The starting design is an antibody Fv that meets its target, the ChrR cupin-like domain protein from Gammaproteobacteria, with loops from both the heavy and light chains.

Target sequence: MIIPFMKENIKWSKTPFSGVEFCWLSEKTENGRTAILKFDDHAELPLHNHPGWEQIYVLEGRLQINSEIYKTNDFALIEGKTDHSILALEPSKYITISQIEGVNIIE

Starting design: VH: QVQLLQSGAELVRPGSSVKISCKASGYDFTFKIIHWVKQRPGQGLEWIGQIKPPKGKAHYNGNFRDKATLTADKSSSTAYMHLSSLTSEDSAVYFCARIVYILGPLEYWGQGTLVTVSA VL: DIQMTQSPASLSVSVGETVTITCRASENIDELLIWYQQKQGKSPQLLVYAADVLEDGVPSRFSGSGSGTQYSLKINSLQSEDFGSYYCQHYSLKSVTFGAGTKLEIK

In silico complex, binder last:
């Protein structure tokens, strides 16, 4: 069974983090969930971690994840329970696949 | 399967205290904030506060700061709410609920714990 | 503190009618708003989050809308299982505020 999601159906939803918006591309399953995120210039997610792995594929822009800069078509696998922050160095978008739901904000 | 299982109903006297438990299962307890909500009979929902299980840091609705104390025990994956100096105004159903930040809202509610304060 | 003013407090309507419930925030809440349904003696159940994102498994006759300080939940073609109480909720990283609720009753 194929469950499509066409780009015309992207509708951006707000997050509690200013300048960071999202859209679910898939339903929640035991195998994870896929979202697309949009960051305004210098928008950020603060230092946090997840119980499972997260996979990030950059669609456009420039994102700093911890100490490394990721550009269009760059990829990061973030292992479970790994502390990371995300800062957009310019307007940016990425797809993320999260294995297990949950976020621990570190501050 | 995520579940929040609350302790059973309490019948208590005015001036006493009660401690309600909320046992989490089906997820890593340290990765979710637990919220507590009050509902008096026939009335709406009122937020009491929240607790972050990793460090046990709590934030309270000002109306409940002198009424409620929130704690968490990571080893048992259980959140607790202690209510002190009970009056008839405290007779209510109390819910715990899990919230998912960043990409979503509260998704799971406990079944509720009825507290009846009776002379 | 943000206050949520929900209206109406109650409605008496027939199956098949269309209903709109509103919430007004005391200040801009950037669409960080949730709608719940609660049946008598049960826990609240999520309908809509981020003002307009329908939770998986919720019938498409439910829809949320709004921005800034004004938000609405619409129920098209009411079904018998839709009667109950409805609550709006504002959320942030540190606090939660509920509206007073709307009781939806059979005429």
């Amino acid at each position: 069974m194929i469950i499509p999601f066409m780009k015309e159906n992207i509708k951006w939803s707000k997050t509690p983090f200013s300048g960071v918006e999202f859209c679910w591309l898939s339903e929640k399953t035991e195998n994870g969930r896929t979202a697309i995120l949009k960051f305004d210039d210098h928008a950020e997610l603060p230092l946090h971690n997840h119980p499972g792995w997260e996979q990030i594929y950059v669609l456009e822009g420039r994102l700093q994840i911890n100490s490394e800069i990721y550009k269009t078509n760059d990829f990061a696998l973030i292992e479970g329970k790994t502390d990371h922050s995300i800062l957009a160095l310019e307007p940016s978008k990425y797809i993320t696949i999260s294995q297990i739901e949950g976020v621990n904000i570190i501050e | 399967q995520v579940q929040l299982l609350q302790s059973g109903a309490e019948l208590v006297r005015p001036g006493s205290s009660v401690k309600i438990s909320c046992k989490a299962s089906g997820y890593d307890f340290t990765f979710k904030i637990i919220h507590w909500v009050k509902q008096r009979p026939g009335q709406g929902l009122e937020w009491i506060g929240q607790i972050k299980p990793p460090k046990g840091k709590a934030h309270y609705n000002g109306n409940f700061r002198d009424k409620a104390t929130l704690t968490a025990d990571k080893s048992s994956s259980t959140a607790y709410m202690h209510l002190s100096s009970l009056t008839s105004e405290d007779s209510a159903v109390y819910f715990c609920a899990r919230i998912v930040y960043i990409l979503g809202p509260l998704e799971y509610w406990g079944q509720g714990t009825l507290v009846t304060v009776s002379a | 503190d943000i206050q949520m003013t929900q209206s109406p407090a109650s409605l008496s309507v027939s199956v098949g009618e269309t209903v709109t419930i509103t919430c007004r925030a005391s200040e801009n809440i950037d669409e960080l708003l949730i709608w719940y349904q609660q049946k008598q003696g049960k826990s609240p159940q999520l309908l809509v989050y981020a003002a307009d994102v329908l939770e998986d498994g919720v019938p498409s006759r439910f829809s949320g809308s709004g921005s800034g300080t004004q938000y609405s939940l619409k129920i098209n073609s009411l079904q018998s299982e839709d009667f109950g109480s409805y609550y709006c909720q504002h959320y942030s990283l540190k606090s939660v505020t509920f509206g007073a609720g709307t009781k939806l009753e059979i005429k």

Numbering is sequential along each chain; antibody residues carry the prefix H: or L:, and unprefixed residues belong to the target. In CDR-H1, H:Phe31 lies against Asn49, His50, Pro51, Lys81 and Asn104. From CDR-H3, H:Ile102 packs against Phe17 and Val103, and H:Leu103 against the strand residues Phe22, Trp24 and Leu37. L:Leu32 and L:Leu93 cover the loop from Lys14 to Phe17, and several salt bridges surround these contacts. All structures and outcomes here are computational predictions, with no assay behind them. Each variant is built on and compared with the reference, the best design so far.

H:Phe31Trp/H:Tyr101His/L:Tyr91Phe is a poorer predicted binder than the starting design. The larger H:Trp31 only grazes Asn49 and Asn104, losing the broad packing of phenylalanine. H:His101 in CDR-H3 brushes Val103, and L:Phe91 in CDR-L3 closes on Pro16. A poor fit of the indole is a plausible cause, although no substitution is isolated.

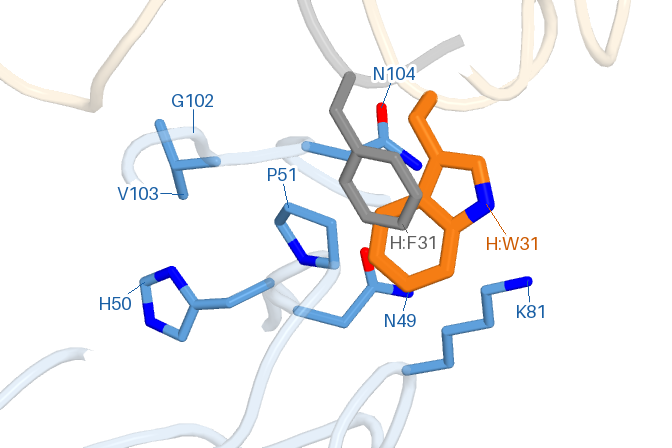
H:Phe31Trp beside Asn49, His50, Pro51 and Asn104, with the old side chain gray, the new one orange and target residues blue. Dashes in these pictures mark polar contacts in a single prediction; the text goes by what most predictions agree on, which may be fewer bonds.

L:Asp52Asn, in CDR-L2, is predicted to be tolerated, with no appreciable change. The neutral amide gives up a salt bridge to Lys11 and stays loosely near Lys11 and Ser13, suggesting that this charge pair contributes little.

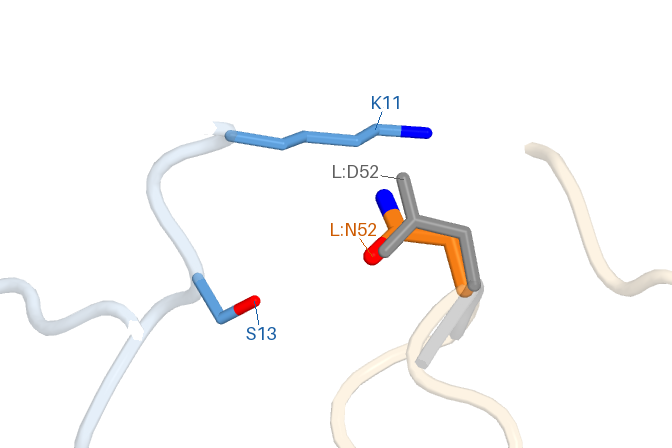
L:Asp52Asn with Lys11 and Ser13.

With H:Leu103Tyr, predicted affinity is about the same. The ring keeps Phe22 and Trp24 and exchanges Leu37 for Thr15, while H:Tyr108 gains a hydrogen bond to Glu101. This largely hydrophobic patch appears to accept either an aliphatic or an aromatic partner.

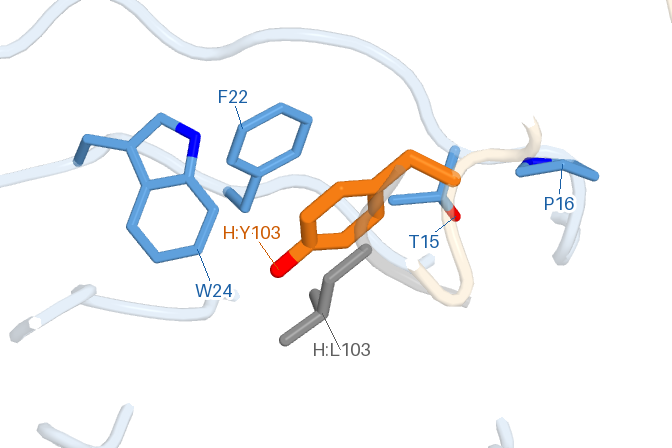
H:Leu103Tyr with Thr15, Phe22 and Trp24, the old binder laid onto the new pose.

H:Tyr108Arg, at the end of CDR-H3, also leaves the modelled interface about as good as before. The tyrosine makes only glancing contact with Lys28 and Glu101, and the arginine puts a positive charge near Lys28. The contacts do not explain why this carries no evident cost.

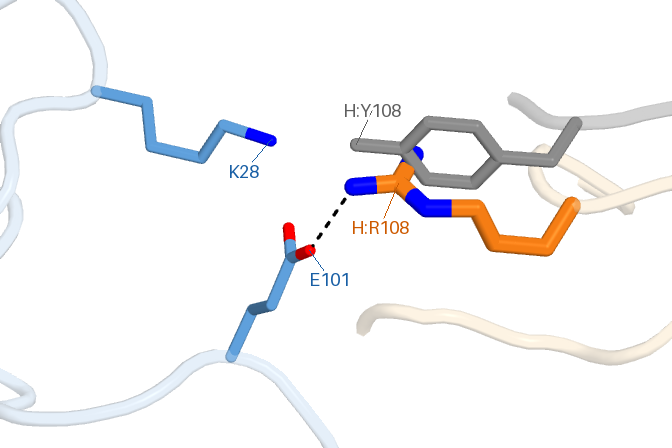
H:Tyr108Arg with Lys28 and Glu101.

H:Lys32Phe is predicted to be advantageous and becomes the reference. This CDR-H1 position loses its salt bridge to Glu101 but still packs against Glu101 and Gly102, and H:Tyr101 now settles against Val103. Glycine leaves the backbone exposed, and a flat ring probably covers it better than a flexible, charged chain that is costly to desolvate.

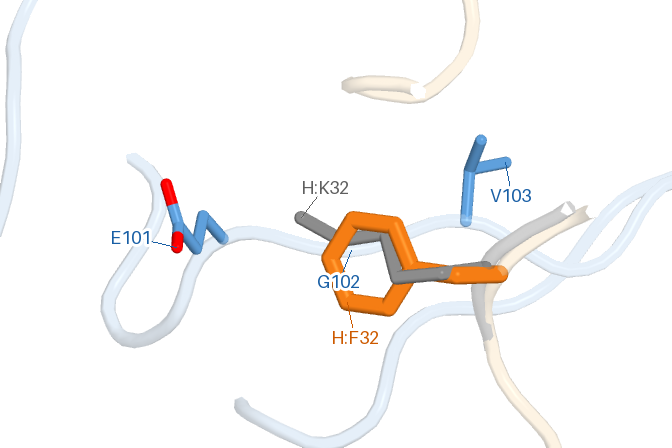
H:Lys32Phe with Glu101, Gly102 and Val103.

With H:Phe31Tyr/L:Leu32His/L:Asp52Ser, the modelled interface deteriorates. H:Tyr31 keeps most of the phenylalanine's contacts, including a backbone hydrogen bond to Val103, and adds a hydrogen bond to Asn49 while leaving Lys81. In CDR-L1, L:His32 bonds to the Thr15 backbone but loses the leucine's packing against Lys14. L:Ser52 has no persistent contact. The new hydrogen bonds may not repay the lost packing.

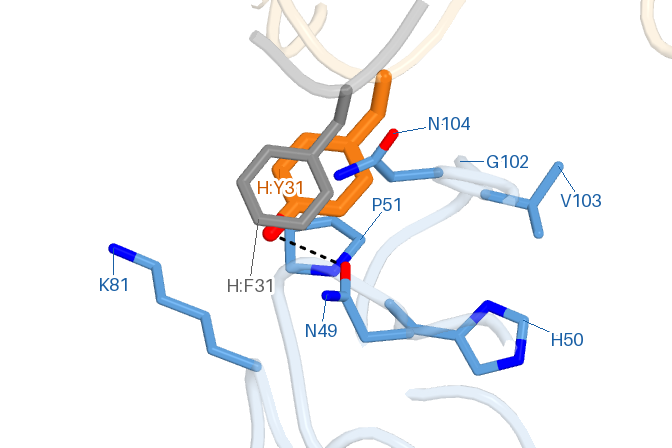
H:Phe31Tyr with Asn49, Pro51, Lys81 and Val103.

H:Ile102Met/L:Val53Ile is a better predicted binder, and both substitutions are carried forward. H:Met102 retains the isoleucine's partners, Phe17 and Val103. In CDR-L2, L:Ile53 reaches Phe22, whereas the valine only skims Ser13. The added hydrophobic contact or a closer fit of the flexible methionine could account for the gain.

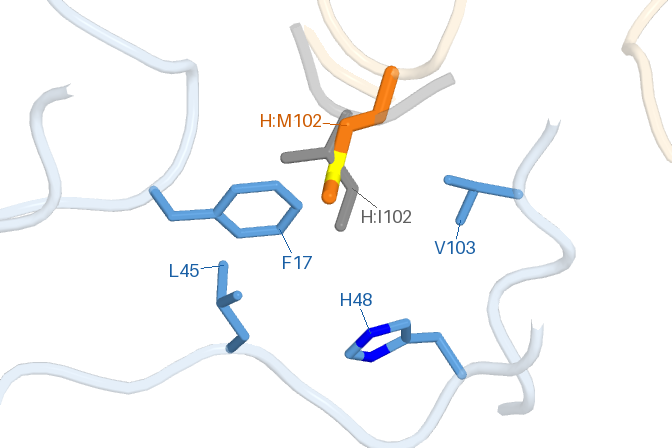
H:Ile102Met with Phe17, Leu45, His48 and Val103.

Applied to this new reference, H:Phe31Tyr/L:Leu32His/L:Asp52Ser is again predicted to be damaging. The hydrogen bonds to Asn49 and Thr15 recur, as does the lost packing against Lys81 and Lys14. L:Ser52 gives up a salt bridge to Lys11, and L:Glu31 loses its own to Lys14, so both hydrophobic and ionic contact with Lys14 diminish.

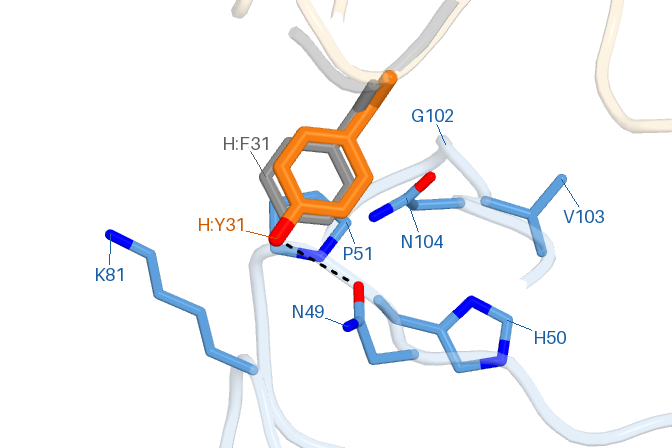
H:Phe31Tyr with Asn49, His50, Gly102 and Asn104.

Predicted affinity decreases sharply for H:Phe31Tyr/H:Pro54Phe/L:Leu32His. Here H:Tyr31 reproduces the phenylalanine's contacts, and H:Phe54 in CDR-H2 packs against Asn104, which the proline hardly reaches. The losses fall on the light chain: L:His32 leaves Lys14, the L:Glu31 salt bridge breaks and L:Tyr91 releases Pro16. This pattern casts suspicion on the histidine.

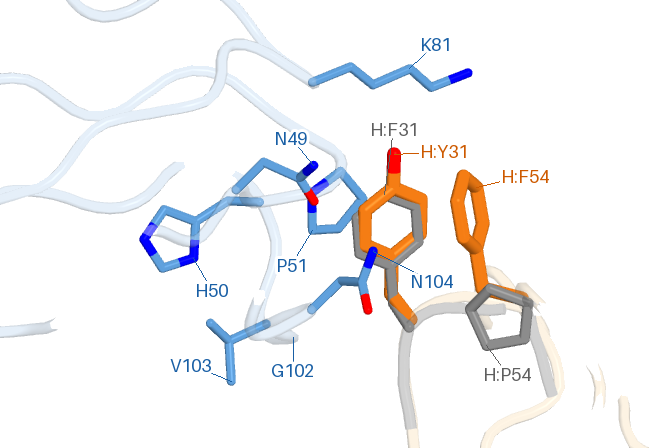
H:Phe31Tyr/H:Pro54Phe with Asn49, Pro51 and Asn104.

The pair H:Phe31Tyr/L:Leu32His is likewise a much poorer predicted binder. H:Tyr31 loses Lys81, Gly102 and the backbone bond to Val103. L:His32 still bonds to Thr15 but packs only against Pro16, while L:Tyr91 and L:Leu93 withdraw from Pro16 and Phe17, respectively. The two substitutions suffice for a large loss, though their shares cannot be separated.

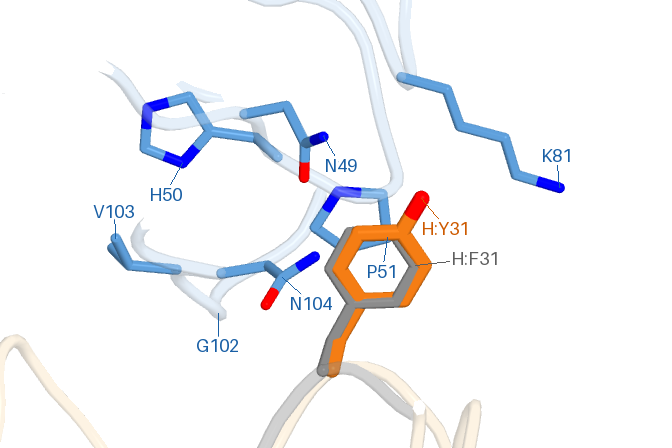
H:Phe31Tyr with Asn49, His50, Pro51 and Asn104.

H:Phe31Tyr/H:Gly104Leu/L:Leu32His is predicted to be severely damaging. H:Leu104 adds packing against Phe22 where the CDR-H3 glycine has no steady contact, and H:Tyr31 trades Lys81 for Val103. L:His32 again abandons Lys14, and the L:Glu31 salt bridge disappears. The recurring pattern suggests that leucine suits the nonpolar stem of Lys14 better than a polar imidazole does.

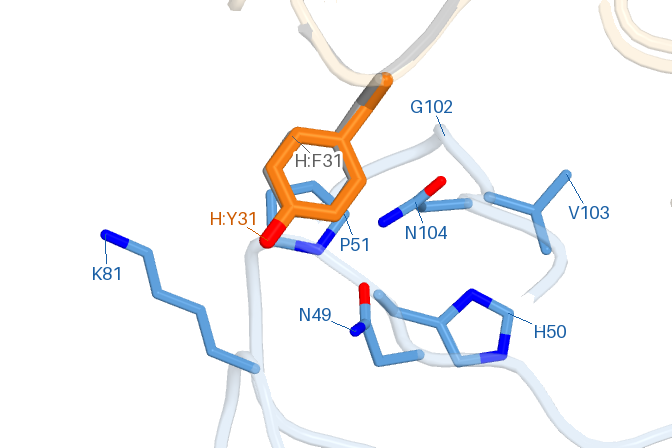
H:Phe31Tyr with Pro51, Gly102, Val103 and Asn104.

The modelled interface improves with H:Arg98His/H:Glu107Asp/L:Ile53Thr, which becomes the reference. Both CDR-H3 positions disengage, removing salt bridges to Glu101 and Lys28 but also the proximity of H:Glu107 to the like-charged Glu101. L:Thr53 exchanges packing against Phe22 for hydrogen bonds to Lys11 and Ser13. Elsewhere, H:Met102 gains His48, H:Leu103 gains Leu37, and H:Lys52 bonds to Asn104. Relieved repulsion, new hydrogen bonds and fuller packing may each contribute.

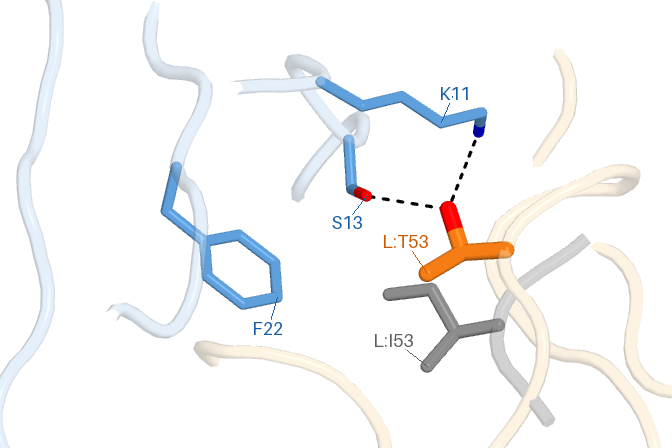
L:Ile53Thr with Lys11, Ser13 and Phe22.

L:Asp52Ile leaves predicted affinity essentially unchanged. Packing against Lys11 replaces a salt bridge and a backbone hydrogen bond to that residue. As with asparagine, the result implies that the negative charge is dispensable.

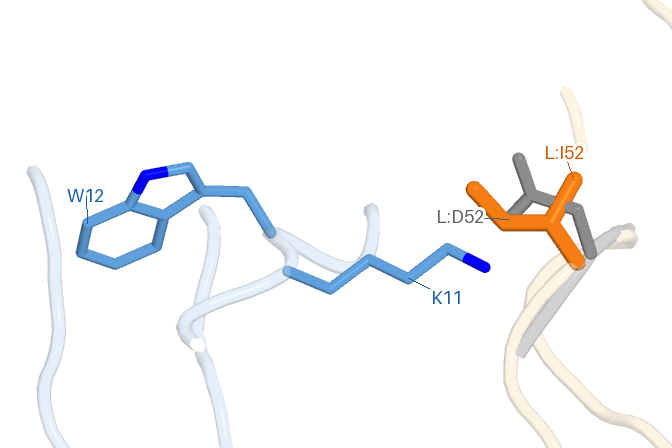
L:Asp52Ile with Lys11 and Trp12.

Predicted affinity increases with H:Phe31Tyr/H:Pro54Phe/L:Asp52Thr, and all three substitutions enter the reference. H:Tyr31 leaves Asn49 and Lys81 but gains Gly102 and a backbone bond to Val103. H:Phe54 only brushes Asn104, and L:Thr52 holds Lys11 by a hydrogen bond without the salt bridge. H:Tyr101 engages Val103 and the Gly102 backbone, while H:Lys52 moves from Asn104 to a salt bridge with the target's Glu107. H:Tyr31 is thus acceptable with L:Leu32 in place, which further implicates L:His32 in the earlier losses, although the background also differs.

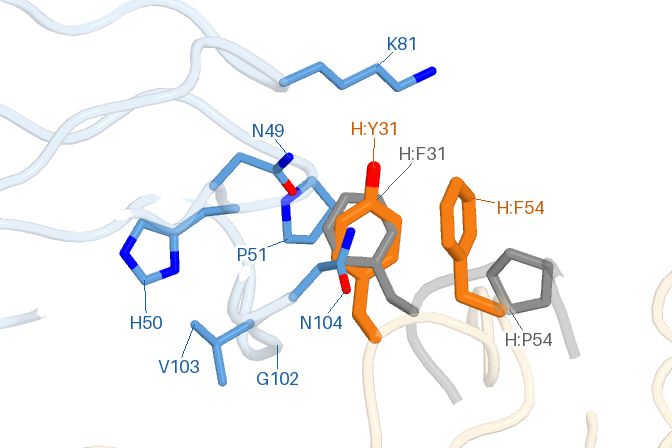
H:Phe31Tyr/H:Pro54Phe with His50, Pro51, Val103 and Asn104.

H:Gly104Tyr/L:Tyr91Arg/L:Leu93Thr is a poorer predicted binder, and its pose shifts. H:Tyr104 packs against Phe22 and Trp24, where glycine only skims Phe22. However, L:Thr93 loses the leucine's hold on Pro16, Phe17 and Ile105, and L:Arg91 finds no partner. H:Tyr31 also leaves Val103, and H:Phe32 leaves Glu101. Added bulk in CDR-H3 and lost hydrophobic contact in CDR-L3 are both possible causes.

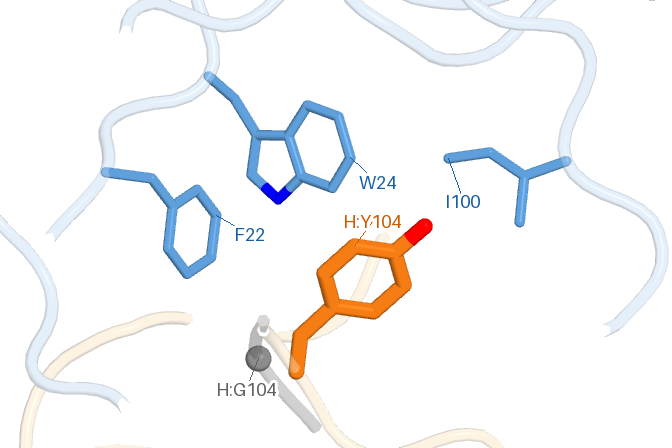
H:Gly104Tyr with Phe22, Trp24 and Ile100.

The modelled interface deteriorates markedly with H:Lys57Glu/H:Gly104Leu. The charge reversal in CDR-H2 turns a salt bridge with the target's Glu107 into a like-charge pairing. H:Leu104 merely grazes Ile100, while H:Tyr101 loses Glu101 and its bond to Gly102, and H:Met102 loses Pro46. Repulsion probably contributes, and the loop may need the small size or backbone freedom of glycine, though its replacement is never tested alone.

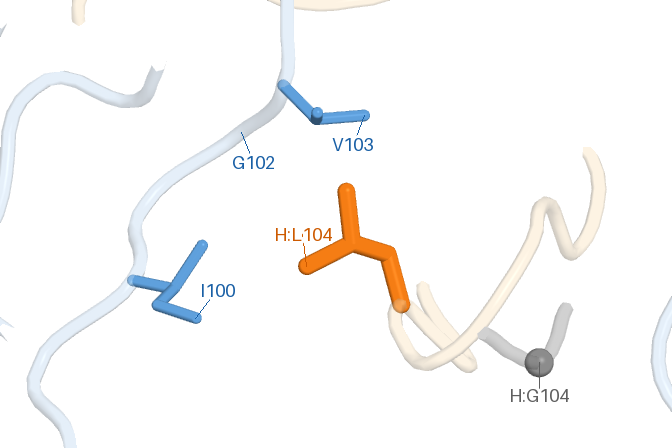
H:Gly104Leu with Ile100, Gly102 and Val103, the old binder laid onto the new pose.

L:Tyr91Ala is predicted to be tolerated, with neither gain nor loss. It removes only light contacts with Lys14 and Pro16, and nearby packing redistributes, with H:Met102 exchanging Pro46 for Ile105. The ring appears unnecessary, which suggests that its loss does not explain the outcome of the L:Arg91 variant.

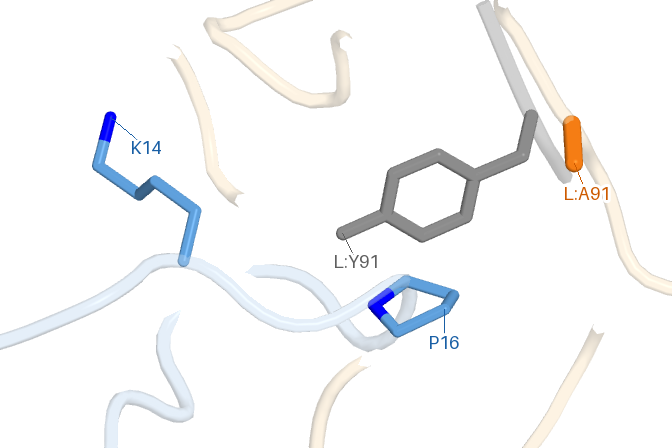
L:Tyr91Ala with Lys14 and Pro16.

H:Tyr31Ser/H:Phe32Ala/H:Tyr101His is a far poorer predicted binder. H:Ser31 keeps the backbone bond to Val103 but loses His50 and Asn104, and H:Ala32 no longer covers Glu101 and Gly102. H:His101 retains only faint contact with Gly102 and Val103. A new salt bridge between H:Asp28 and Lys81 does not compensate, suggesting that the three large rings matter collectively.

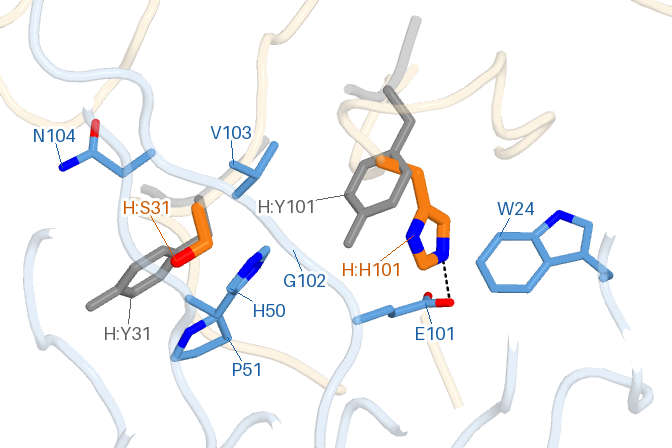
H:Tyr31Ser/H:Tyr101His with His50, Pro51, Gly102 and Val103.

The best design overall is the reference established by H:Phe31Tyr/H:Pro54Phe/L:Asp52Thr. Relative to the start, it also carries H:Lys32Phe/H:Arg98His/H:Ile102Met/H:Glu107Asp/L:Val53Thr. It is a far better predicted binder than the starting design, and its interface is modelled with confidence.

Final design: VH: QVQLLQSGAELVRPGSSVKISCKASGYDFTYFIIHWVKQRPGQGLEWIGQIKPFKGKAHYNGNFRDKATLTADKSSSTAYMHLSSLTSEDSAVYFCAHIVYMLGPLDYWGQGTLVTVSA VL: DIQMTQSPASLSVSVGETVTITCRASENIDELLIWYQQKQGKSPQLLVYAATTLEDGVPSRFSGSGSGTQYSLKINSLQSEDFGSYYCQHYSLKSVTFGAGTKLEIK

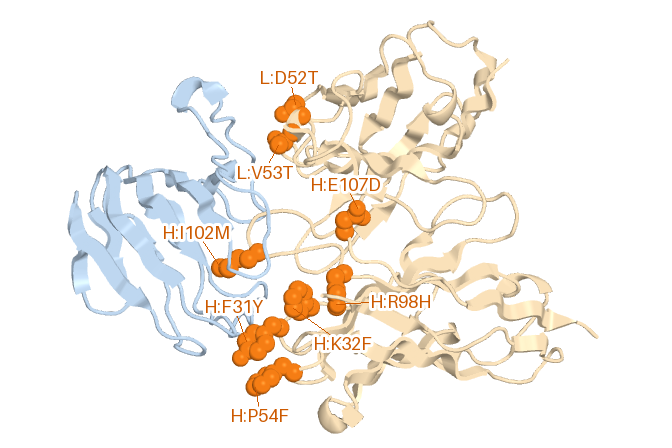
The whole final complex, with the target pale blue, the binder pale orange and side chains that differ from the start as orange spheres.

Against this target, the predictions favor aromatic cover of His50, Pro51 and the loop from Glu101 to Asn104, supplied by H:Tyr31, H:Phe32 and H:Tyr101. The evidence is most direct for H:Phe32, the only gain traced to a single substitution. They also favor hydrophobic side chains in CDR-H3, with H:Met102 among Phe17, Leu45, Pro46, His48 and Val103, and leucine or tyrosine at H:103 against Phe22. Leucines at L:32 and L:93 cover the loop from Lys14 to Phe17.

At the margins, the favored design places threonines against Lys11 and Ser13, acidic CDR-L1 residues against Lys14, and H:Lys52 and H:Lys57 against the target's Glu107. The starting salt bridges to Lys11, Lys28 and Glu101 appear expendable, as does the ring at L:91. The predictions disfavor variants with histidine at L:32 or H:101, tryptophan at H:31, small residues at both H:31 and H:32, bulk at H:104, threonine at L:93 or glutamate at H:57, although each of these is seen only alongside other substitutions.